Substitutions in a minibinder directed against an M10 family metallopeptidase C-terminal domain-containing protein

The target was an M10 family metallopeptidase C-terminal domain-containing protein from Roseobacteraceae.

Target sequence: MPRGGNGNGGNGGGGSTGGTIRGSNRDDFLFGSSADELIFGRRGDDTIDAGAGSDTVTGGSGADVFVVGPDTDRLVITDFEDGIDQIDVSAFGINPANPFGGQYVGYLADADGDTILQFFDTMSGDMLAEVVLEDFNYTQIDQSDYIF

Starting binder sequence: DDPRVLRFEAPTGRTVIISRAALREAARGLRSDDPEDRRRARNLLRFRARQLREAGAYESPQYLERYRRYGEASKEEQLNSPSGVLVLAAPEEQ

Modelled complex:
Amino acid sequence: MPRGGNGNGGNGGGGSTGGTIRGSNRDDFLFGSSADELIFGRRGDDTIDAGAGSDTVTGGSGADVFVVGPDTDRLVITDFEDGIDQIDVSAFGINPANPFGGQYVGYLADADGDTILQFFDTMSGDMLAEVVLEDFNYTQIDQSDYIF
Amino acid sequence: DDPRVLRFEAPTGRTVIISRAALREAARGLRSDDPEDRRRARNLLRFRARQLREAGAYESPQYLERYRRYGEASKEEQLNSPSGVLVLAAPEEQ
């Protein structure tokens, strides 16, 4: 049951829809807002930062980079391509040689044919970002899929 | 043609597409009475300005037109427009 019925007034991000953002067939940089957005990169090597909110992103063809940070909330990537696309997690400042020693920590989980990345604040224990790689086998993930 | 975004065509061949709402959100943060909100907004804008510079947005004709309008505008005028926020956030030339 959706919250907030009419969606008027105090439109603070929760429950608002940002609509659709579309790239071109060139290499694009796409920047979303705090609204829930549907984003299409199309062709080209795209960099996509969907922002806060619950967003769904299709990178399209090419070597795409998806930016994730402490304000991401939820991101669904519908077409992540192993060995081609990357996830930029540099905003978390995680050291891959000591991944549990900092302010933020990331975990990888299998979800019945999807791969889930979850990022937590180590002080509060709160989950700050959840990234779903739809129809992606978690056993294919390695450090080359990330930008630290 | 989407009025919800600003679109820039870099000479590198890249297109940069930025939500106008994201720029208004940044302006609200910069105007906040809470110093923590102001710091977060400044840090986010600095990060985005670096990405925009790497993408070549600041050499685009669409950016240069906005710079002509807002480059000597007051900070208050810059914060009243998504285009002004972009000019305010642009890296300083050294």

All structures and binding changes described here were predicted computationally, and none was measured in the laboratory.

1. Swapping in Val16 to Thr and Gln51 to Asn was predicted to weaken binding relative to the starting design, which served as the first baseline. Val16, in the binder's second strand, had rested against target Phe29 and Phe31, and Gln51, in its second helix, against Phe31. The mutant could not be placed reliably on the target, so its contacts were unknown. A hydroxyl beside these aromatic rings may have been unfavorable, but the two substitutions were not separated, and neither was kept.

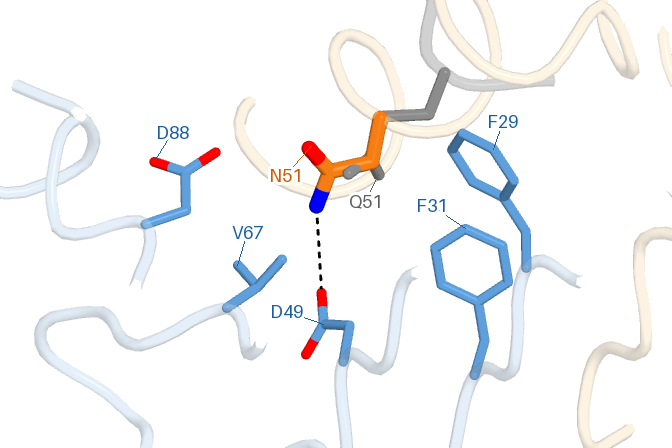
Binder Gln51 to Asn with target Phe29, Phe31, Asp49, Val67 and Asp88; in the close-ups, old side chains are gray, new ones orange and target residues blue. Dashes in these pictures mark polar contacts in a single prediction; some don't hold up in repeat predictions, and the text doesn't count them.

2. The variant carrying Asp2 to Glu and Leu52 to Ala was predicted to associate with the target less readily than the baseline. The binder's loop residue Asp2 had only grazed target Thr20, whereas Leu52, in the second helix, had lain against target Phe31. No dependable binding mode emerged. Removing nonpolar bulk beside Phe31 seemed a likelier cause than lengthening a peripheral acid. The baseline was retained.

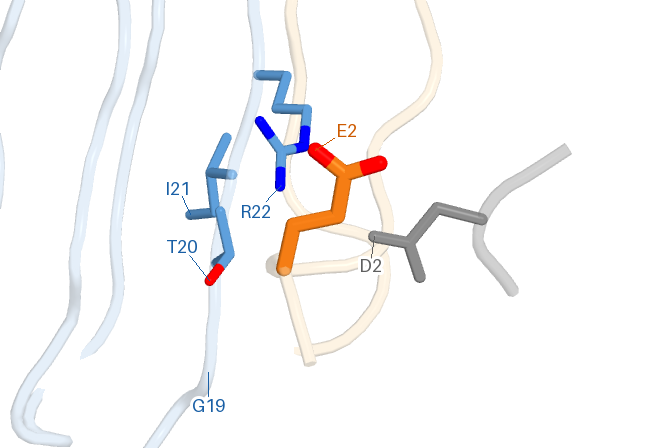
Binder Asp2 to Glu, overlaid on the earlier design's pose, with target Gly19, Thr20, Ile21 and Arg22.

3. For Thr15 to Val with Ala21 to Asn, predicted affinity showed essentially no departure from the baseline. Binder Val15 preserved the main-chain hydrogen bonds that Thr15 had made to target Asp27 and Phe29, and added a contact with Arg26. Binder Asn21, in the first helix, brushed target Ser33 just as Ala21 had. Threonine and valine are both β-branched and suit strands, which probably let the backbone pairing persist. Neither substitution was adopted.

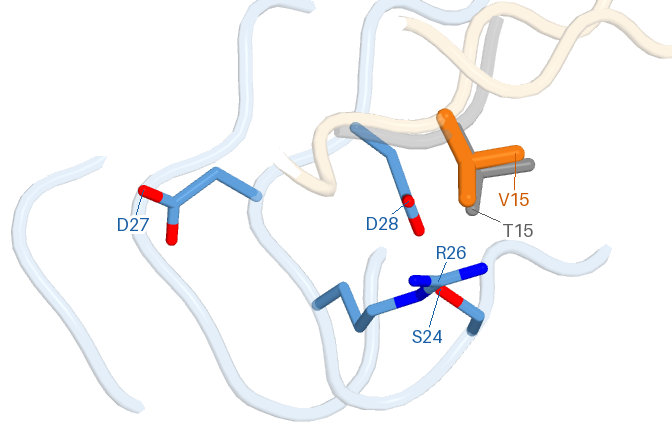
Binder Thr15 to Val with target Ser24, Arg26, Asp27 and Asp28.

4. Arg7 to Gln and Ile17 to Val were examined together, and modelled binding was diminished. Arg7, in the binder's first strand, had made only marginal contact with target Arg22. Binder Ile17 had paired through its backbone with target Phe29 and Phe31 while its side chain met Leu30. The mutant's placement was uncertain. The shorter valine may have covered Leu30 less well, although an effect of Gln7 could not be excluded. The baseline stood.

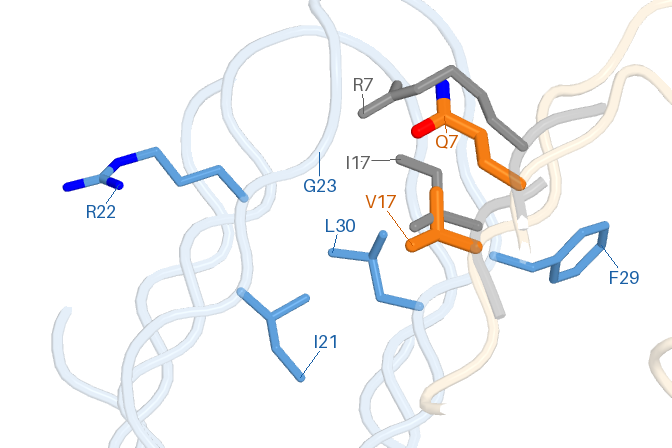
Binder Ile17 to Val and Arg7 to Gln with target Ile21, Arg22, Gly23, Phe29 and Leu30.

5. Introducing Arg7 to Trp, Thr15 to Tyr and Arg48 to Lys left a weaker predicted binder, which was discarded. Binder Arg7 had been peripheral and Thr15 part of the strand pairing, while Arg48, in the second helix, had lain against target Phe31 and formed a salt bridge with Asp49. No trustworthy complex was obtained. Lysine keeps the charge but lacks arginine's flat guanidinium group, which suits both aromatic and acidic partners. The new aromatic side chains could equally have crowded the strands.

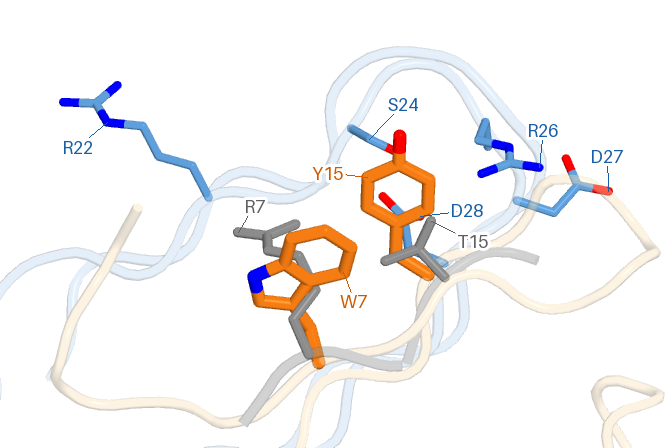
Binder Thr15 to Tyr and Arg7 to Trp, overlaid on the earlier design's pose, with target Arg22, Ser24, Arg26, Asp27 and Asp28.

6. With Asp2 to Ile, Arg4 to Val and Ala22 to Tyr, the binder was expected to associate less readily than the baseline. Near the weakly engaged Asp2, binder Arg4 had hydrogen-bonded to the backbone of target Gly18 and Thr20. Ala22, in the binder's first helix, had sat against target Ser33. A valine side chain cannot donate hydrogen bonds, and tyrosine may have been too large for the alanine's place. Neither idea could be checked, because the mutant had no reliable pose. It was not pursued.

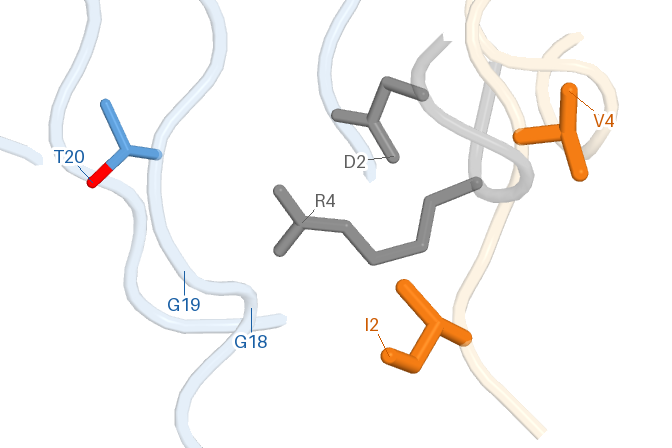
Binder Arg4 to Val and Asp2 to Ile, overlaid on the earlier design's pose, with target Gly18, Gly19 and Thr20.

7. For Val16 to Leu, Gln51 to Asn and Leu64 to Gln, predicted affinity improved over the baseline. Binder Leu16 contacted target Phe29 but no longer Phe31, and Asn51 left Phe31 and only skimmed Phe29. Position 64, in the binder's third helix, made no persistent target contact with either side chain. Elsewhere, binder Leu44 in the second helix came to rest on target Asp71. That new contact may have helped, but the contacts did not clearly explain the gain. Asn51 had also appeared in mutant 1, which suggested that Thr16 was the greater liability there. This mutant became the baseline.

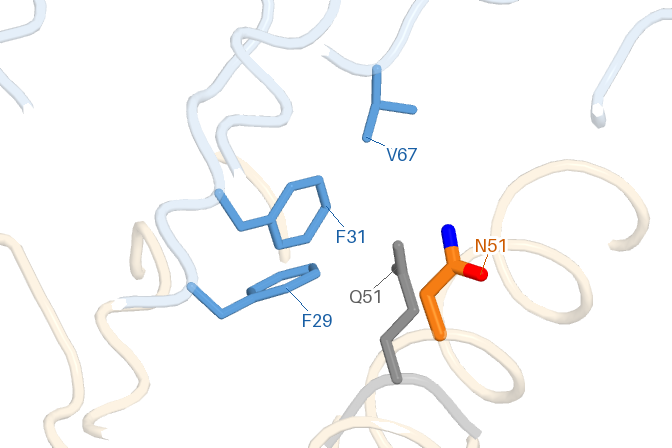
Binder Gln51 to Asn with target Phe29, Phe31 and Val67.

8. Phe8 to Leu, Leu16 to Val and Asn51 to Arg were examined next, and predicted binding was greatly enhanced. Where Asn51 had hardly reached the target, binder Arg51 lay against target Phe31 and Val67 and formed a salt bridge with Asp88. The restored Val16 contacted Phe31, whereas Leu16 had contacted Phe29. Position 8, in the binder's first strand, had no stable target contact before or after. The binder's second helix also engaged a target loop more fully, with Leu44 on Pro70 and Phe47 on Gly69 and Pro70. Arginine plausibly suited this site because its long side chain could cross nonpolar surface and end at a carboxylate, although its contribution was not isolated. All three substitutions were carried into the new baseline.

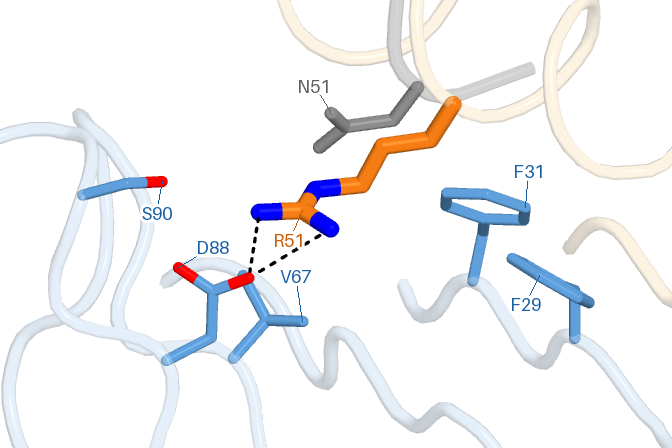
Binder Asn51 to Arg with target Phe29, Phe31, Val67, Asp88 and Ser90.

9. Swapping in Arg48 to His and Ala55 to Trp gave a much weaker predicted binder. Binder His48 still touched target Phe31 but lacked the arginine's salt bridge with Asp49 and its hydrogen bond to the Gly32 backbone. In the same helix, Ala55 had contacted only target Phe29, whereas Trp55 spread over Asp27, Asp28, Phe29 and Thr47. Binder Arg14 lost its contact with target Asp27, and Arg51 its contact with Phe31. The tryptophan's wider footprint thus did not rescue the mutant, and its bulk may have displaced neighboring side chains. The baseline was unchanged.

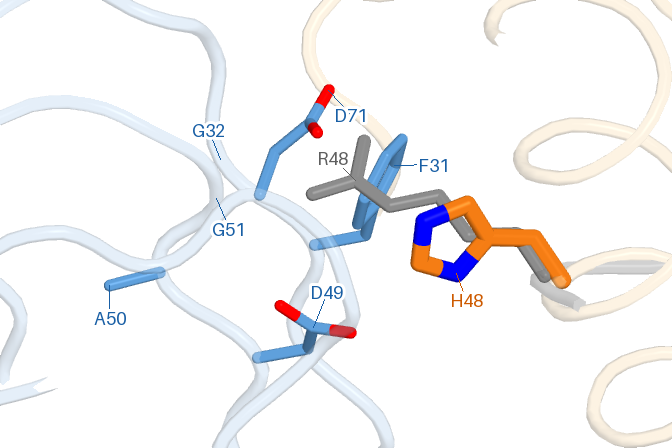
Binder Arg48 to His with target Phe31, Gly32, Asp49, Ala50, Gly51 and Asp71.

10. The variant bearing Arg53 to Val and Ser83 to Asp was predicted to associate more readily than the baseline. Neither position, in the binder's second and fifth helices respectively, made lasting contact with the target before or after substitution. The contacts therefore offered no explanation, and an indirect effect on the binder's fold remained conjecture. Both substitutions were carried forward as the new baseline.

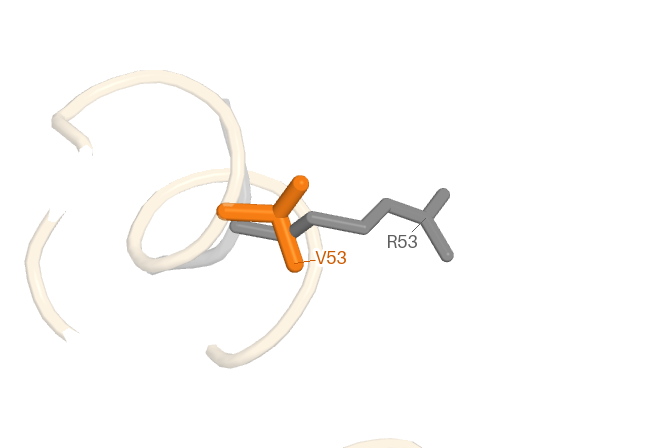
Binder Arg53 to Val, with no target residue near enough to be drawn.

11. For Ile18 to Tyr, Phe47 to Leu and Glu54 to Tyr, predicted affinity declined sharply from the baseline. Binder Ile18, in the second strand, had contacted target Phe31, and Glu54, in the second helix, had contacted Phe29. Binder Phe47 had covered a patch formed by target Val67, Gly69, Pro70 and Ala91. The mutant could not be positioned with confidence. The tyrosines may have crowded the target's phenylalanines, or leucine may have covered the patch poorly. None of the substitutions was retained.

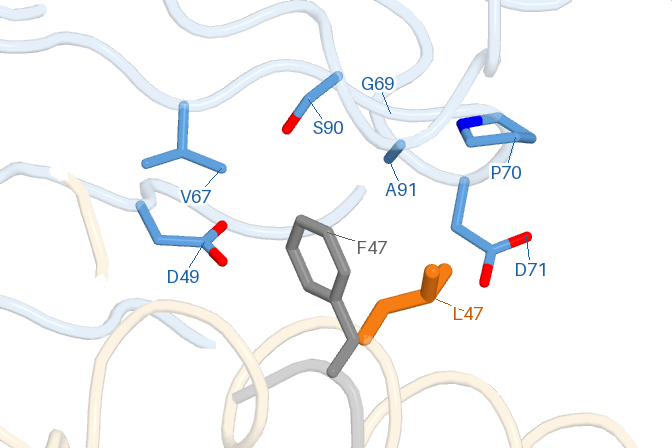
Binder Phe47 to Leu with target Asp49, Val67, Gly69, Pro70, Asp71, Ser90 and Ala91.

12. Ile17 to Met, Ile18 to Met and Leu44 to His were examined together, and computed binding was strongly diminished. The binder's methionines kept the isoleucines' contacts, with Met17 against target Gly23 and Leu30 and still paired with Phe29 and Phe31, and Met18 against Phe31. His44, however, lost the leucine's contacts with target Pro70 and Asp71, and binder Phe47 came away from Gly69 and Pro70. Binder Arg4 also lost its hydrogen bond to target Thr20, while Val16 gained contact with Phe29. Release of the Pro70 loop was a plausible cause, though the flexible methionines may also have supported the strand less well. The mutant was set aside.

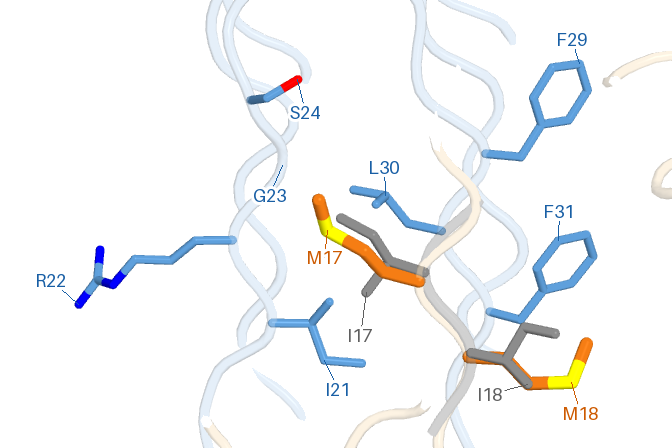
Binder Ile17 to Met and Ile18 to Met with target Ile21, Arg22, Gly23, Ser24, Phe29, Leu30 and Phe31.

13. Introducing Leu44 to Val and Phe47 to Arg was predicted to leave the binder weaker. The shorter binder Val44 no longer reached target Pro70 and only grazed Asp71. Binder Arg47 formed a salt bridge with Asp71 but gave up the ring's contacts with Val67, Gly69, Pro70 and Ala91, and binder Arg14 lost contact with target Phe29. The new ion pair apparently could not make up for the lost nonpolar packing. The baseline was kept.

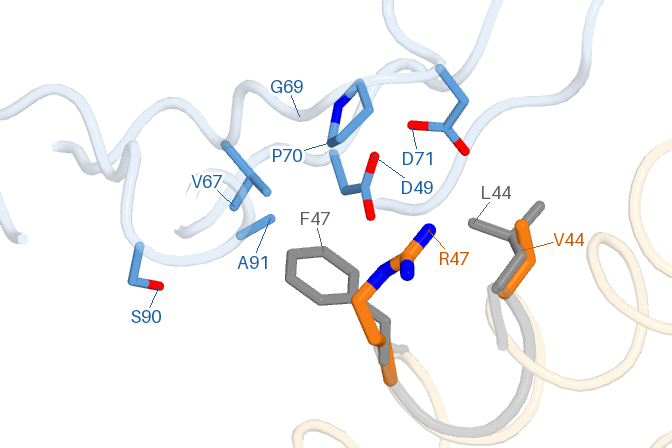
Binder Phe47 to Arg and Leu44 to Val with target Asp49, Val67, Gly69, Pro70, Asp71, Ser90 and Ala91.

14. The variant combining Ile17 to Arg with Phe47 to Leu was predicted to associate far less readily than the baseline. Binder Arg17 retained the strand pairing and the contacts with target Gly23 and Leu30, and added a salt bridge with Asp28, while Val16 gained contact with Phe29. Binder Leu47 kept only a faint contact with target Ala91. Nearby, binder Leu44 lost target Pro70, and Arg48 lost its hydrogen bonds to the backbone of Gly32 and Asp49. Together with mutants 11 and 13, this suggested that the aromatic ring at position 47 helped seat the second helix. Neither substitution was adopted.

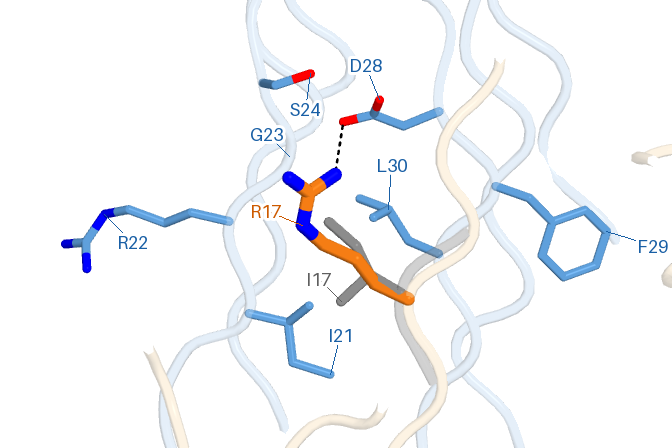
Binder Ile17 to Arg with target Ile21, Arg22, Gly23, Ser24, Asp28, Phe29 and Leu30.

15. For Ala22 to Val, Arg48 to Asn and Ala55 to Leu, predicted affinity fell far below the baseline. The binder's alanines had sat against target Ser33 and Phe29, respectively, and Arg48 had contacted Phe31, hydrogen-bonded to the backbone of Gly32 and Asp49, and formed a salt bridge with Asp49. No credible binding mode was found. The short, neutral asparagine could not have supplied that salt bridge, and enlarging the alanines may have added crowding. The baseline was retained.

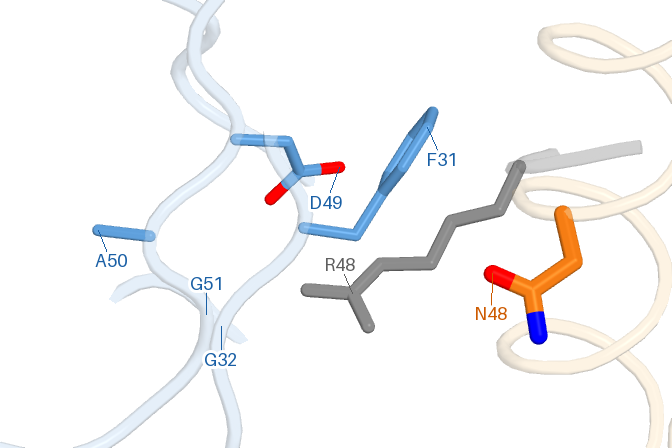
Binder Arg48 to Asn, overlaid on the earlier design's pose, with target Phe31, Gly32, Asp49, Ala50 and Gly51.

The best design overall was mutant 10, which differed from the start by Phe8 to Leu, Gln51 to Arg, Arg53 to Val, Leu64 to Gln and Ser83 to Asp. It was predicted to bind far better than the starting design, with a confidently modelled interface.

Final binder sequence: DDPRVLRLEAPTGRTVIISRAALREAARGLRSDDPEDRRRARNLLRFRARRLVEAGAYESPQYQERYRRYGEASKEEQLNSPDGVLVLAAPEEQ

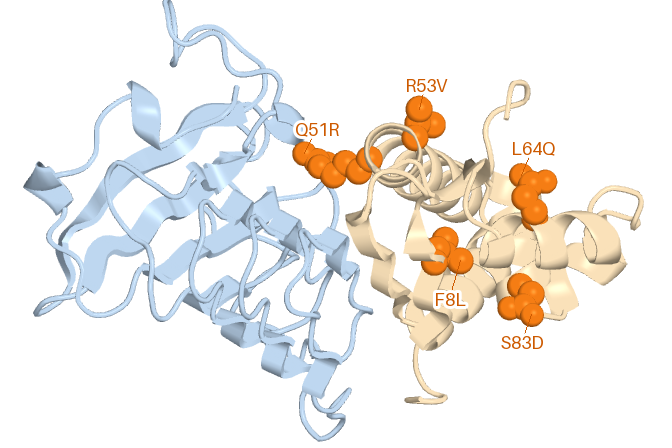
The whole final complex, with the target in pale blue, the binder in pale orange and side chains that differ from the start as orange spheres.

Overall, the predictions favored a binder strand that paired through the backbone of residues 15, 17 and 19 with target Asp27, Phe29 and Phe31. Aliphatic side chains suited this strand, with Ile17 against target Leu30, and Val16 and Ile18 joining helix residue Leu52 around Phe31. In the binder's second helix, the predictions favored arginines that combined packing on Phe31 with a salt bridge, Arg48 to target Asp49 and Arg51 to Asp88. They also favored Leu44 and the aromatic Phe47 over the target patch centered on Pro70. At the margins, binder Arg4 hydrogen-bonded to target Thr20, and Glu25 to Ser34.

Because substitutions were always combined, the preferences at single positions remained inferences. The predictions argued against replacing binder Arg48, shortening Leu52, enlarging Ala22 or Ala55, or placing smaller or polar residues at positions 44 and 47. New salt bridges to target Asp28 or Asp71 were not enough when packing on the Pro70 patch was lost.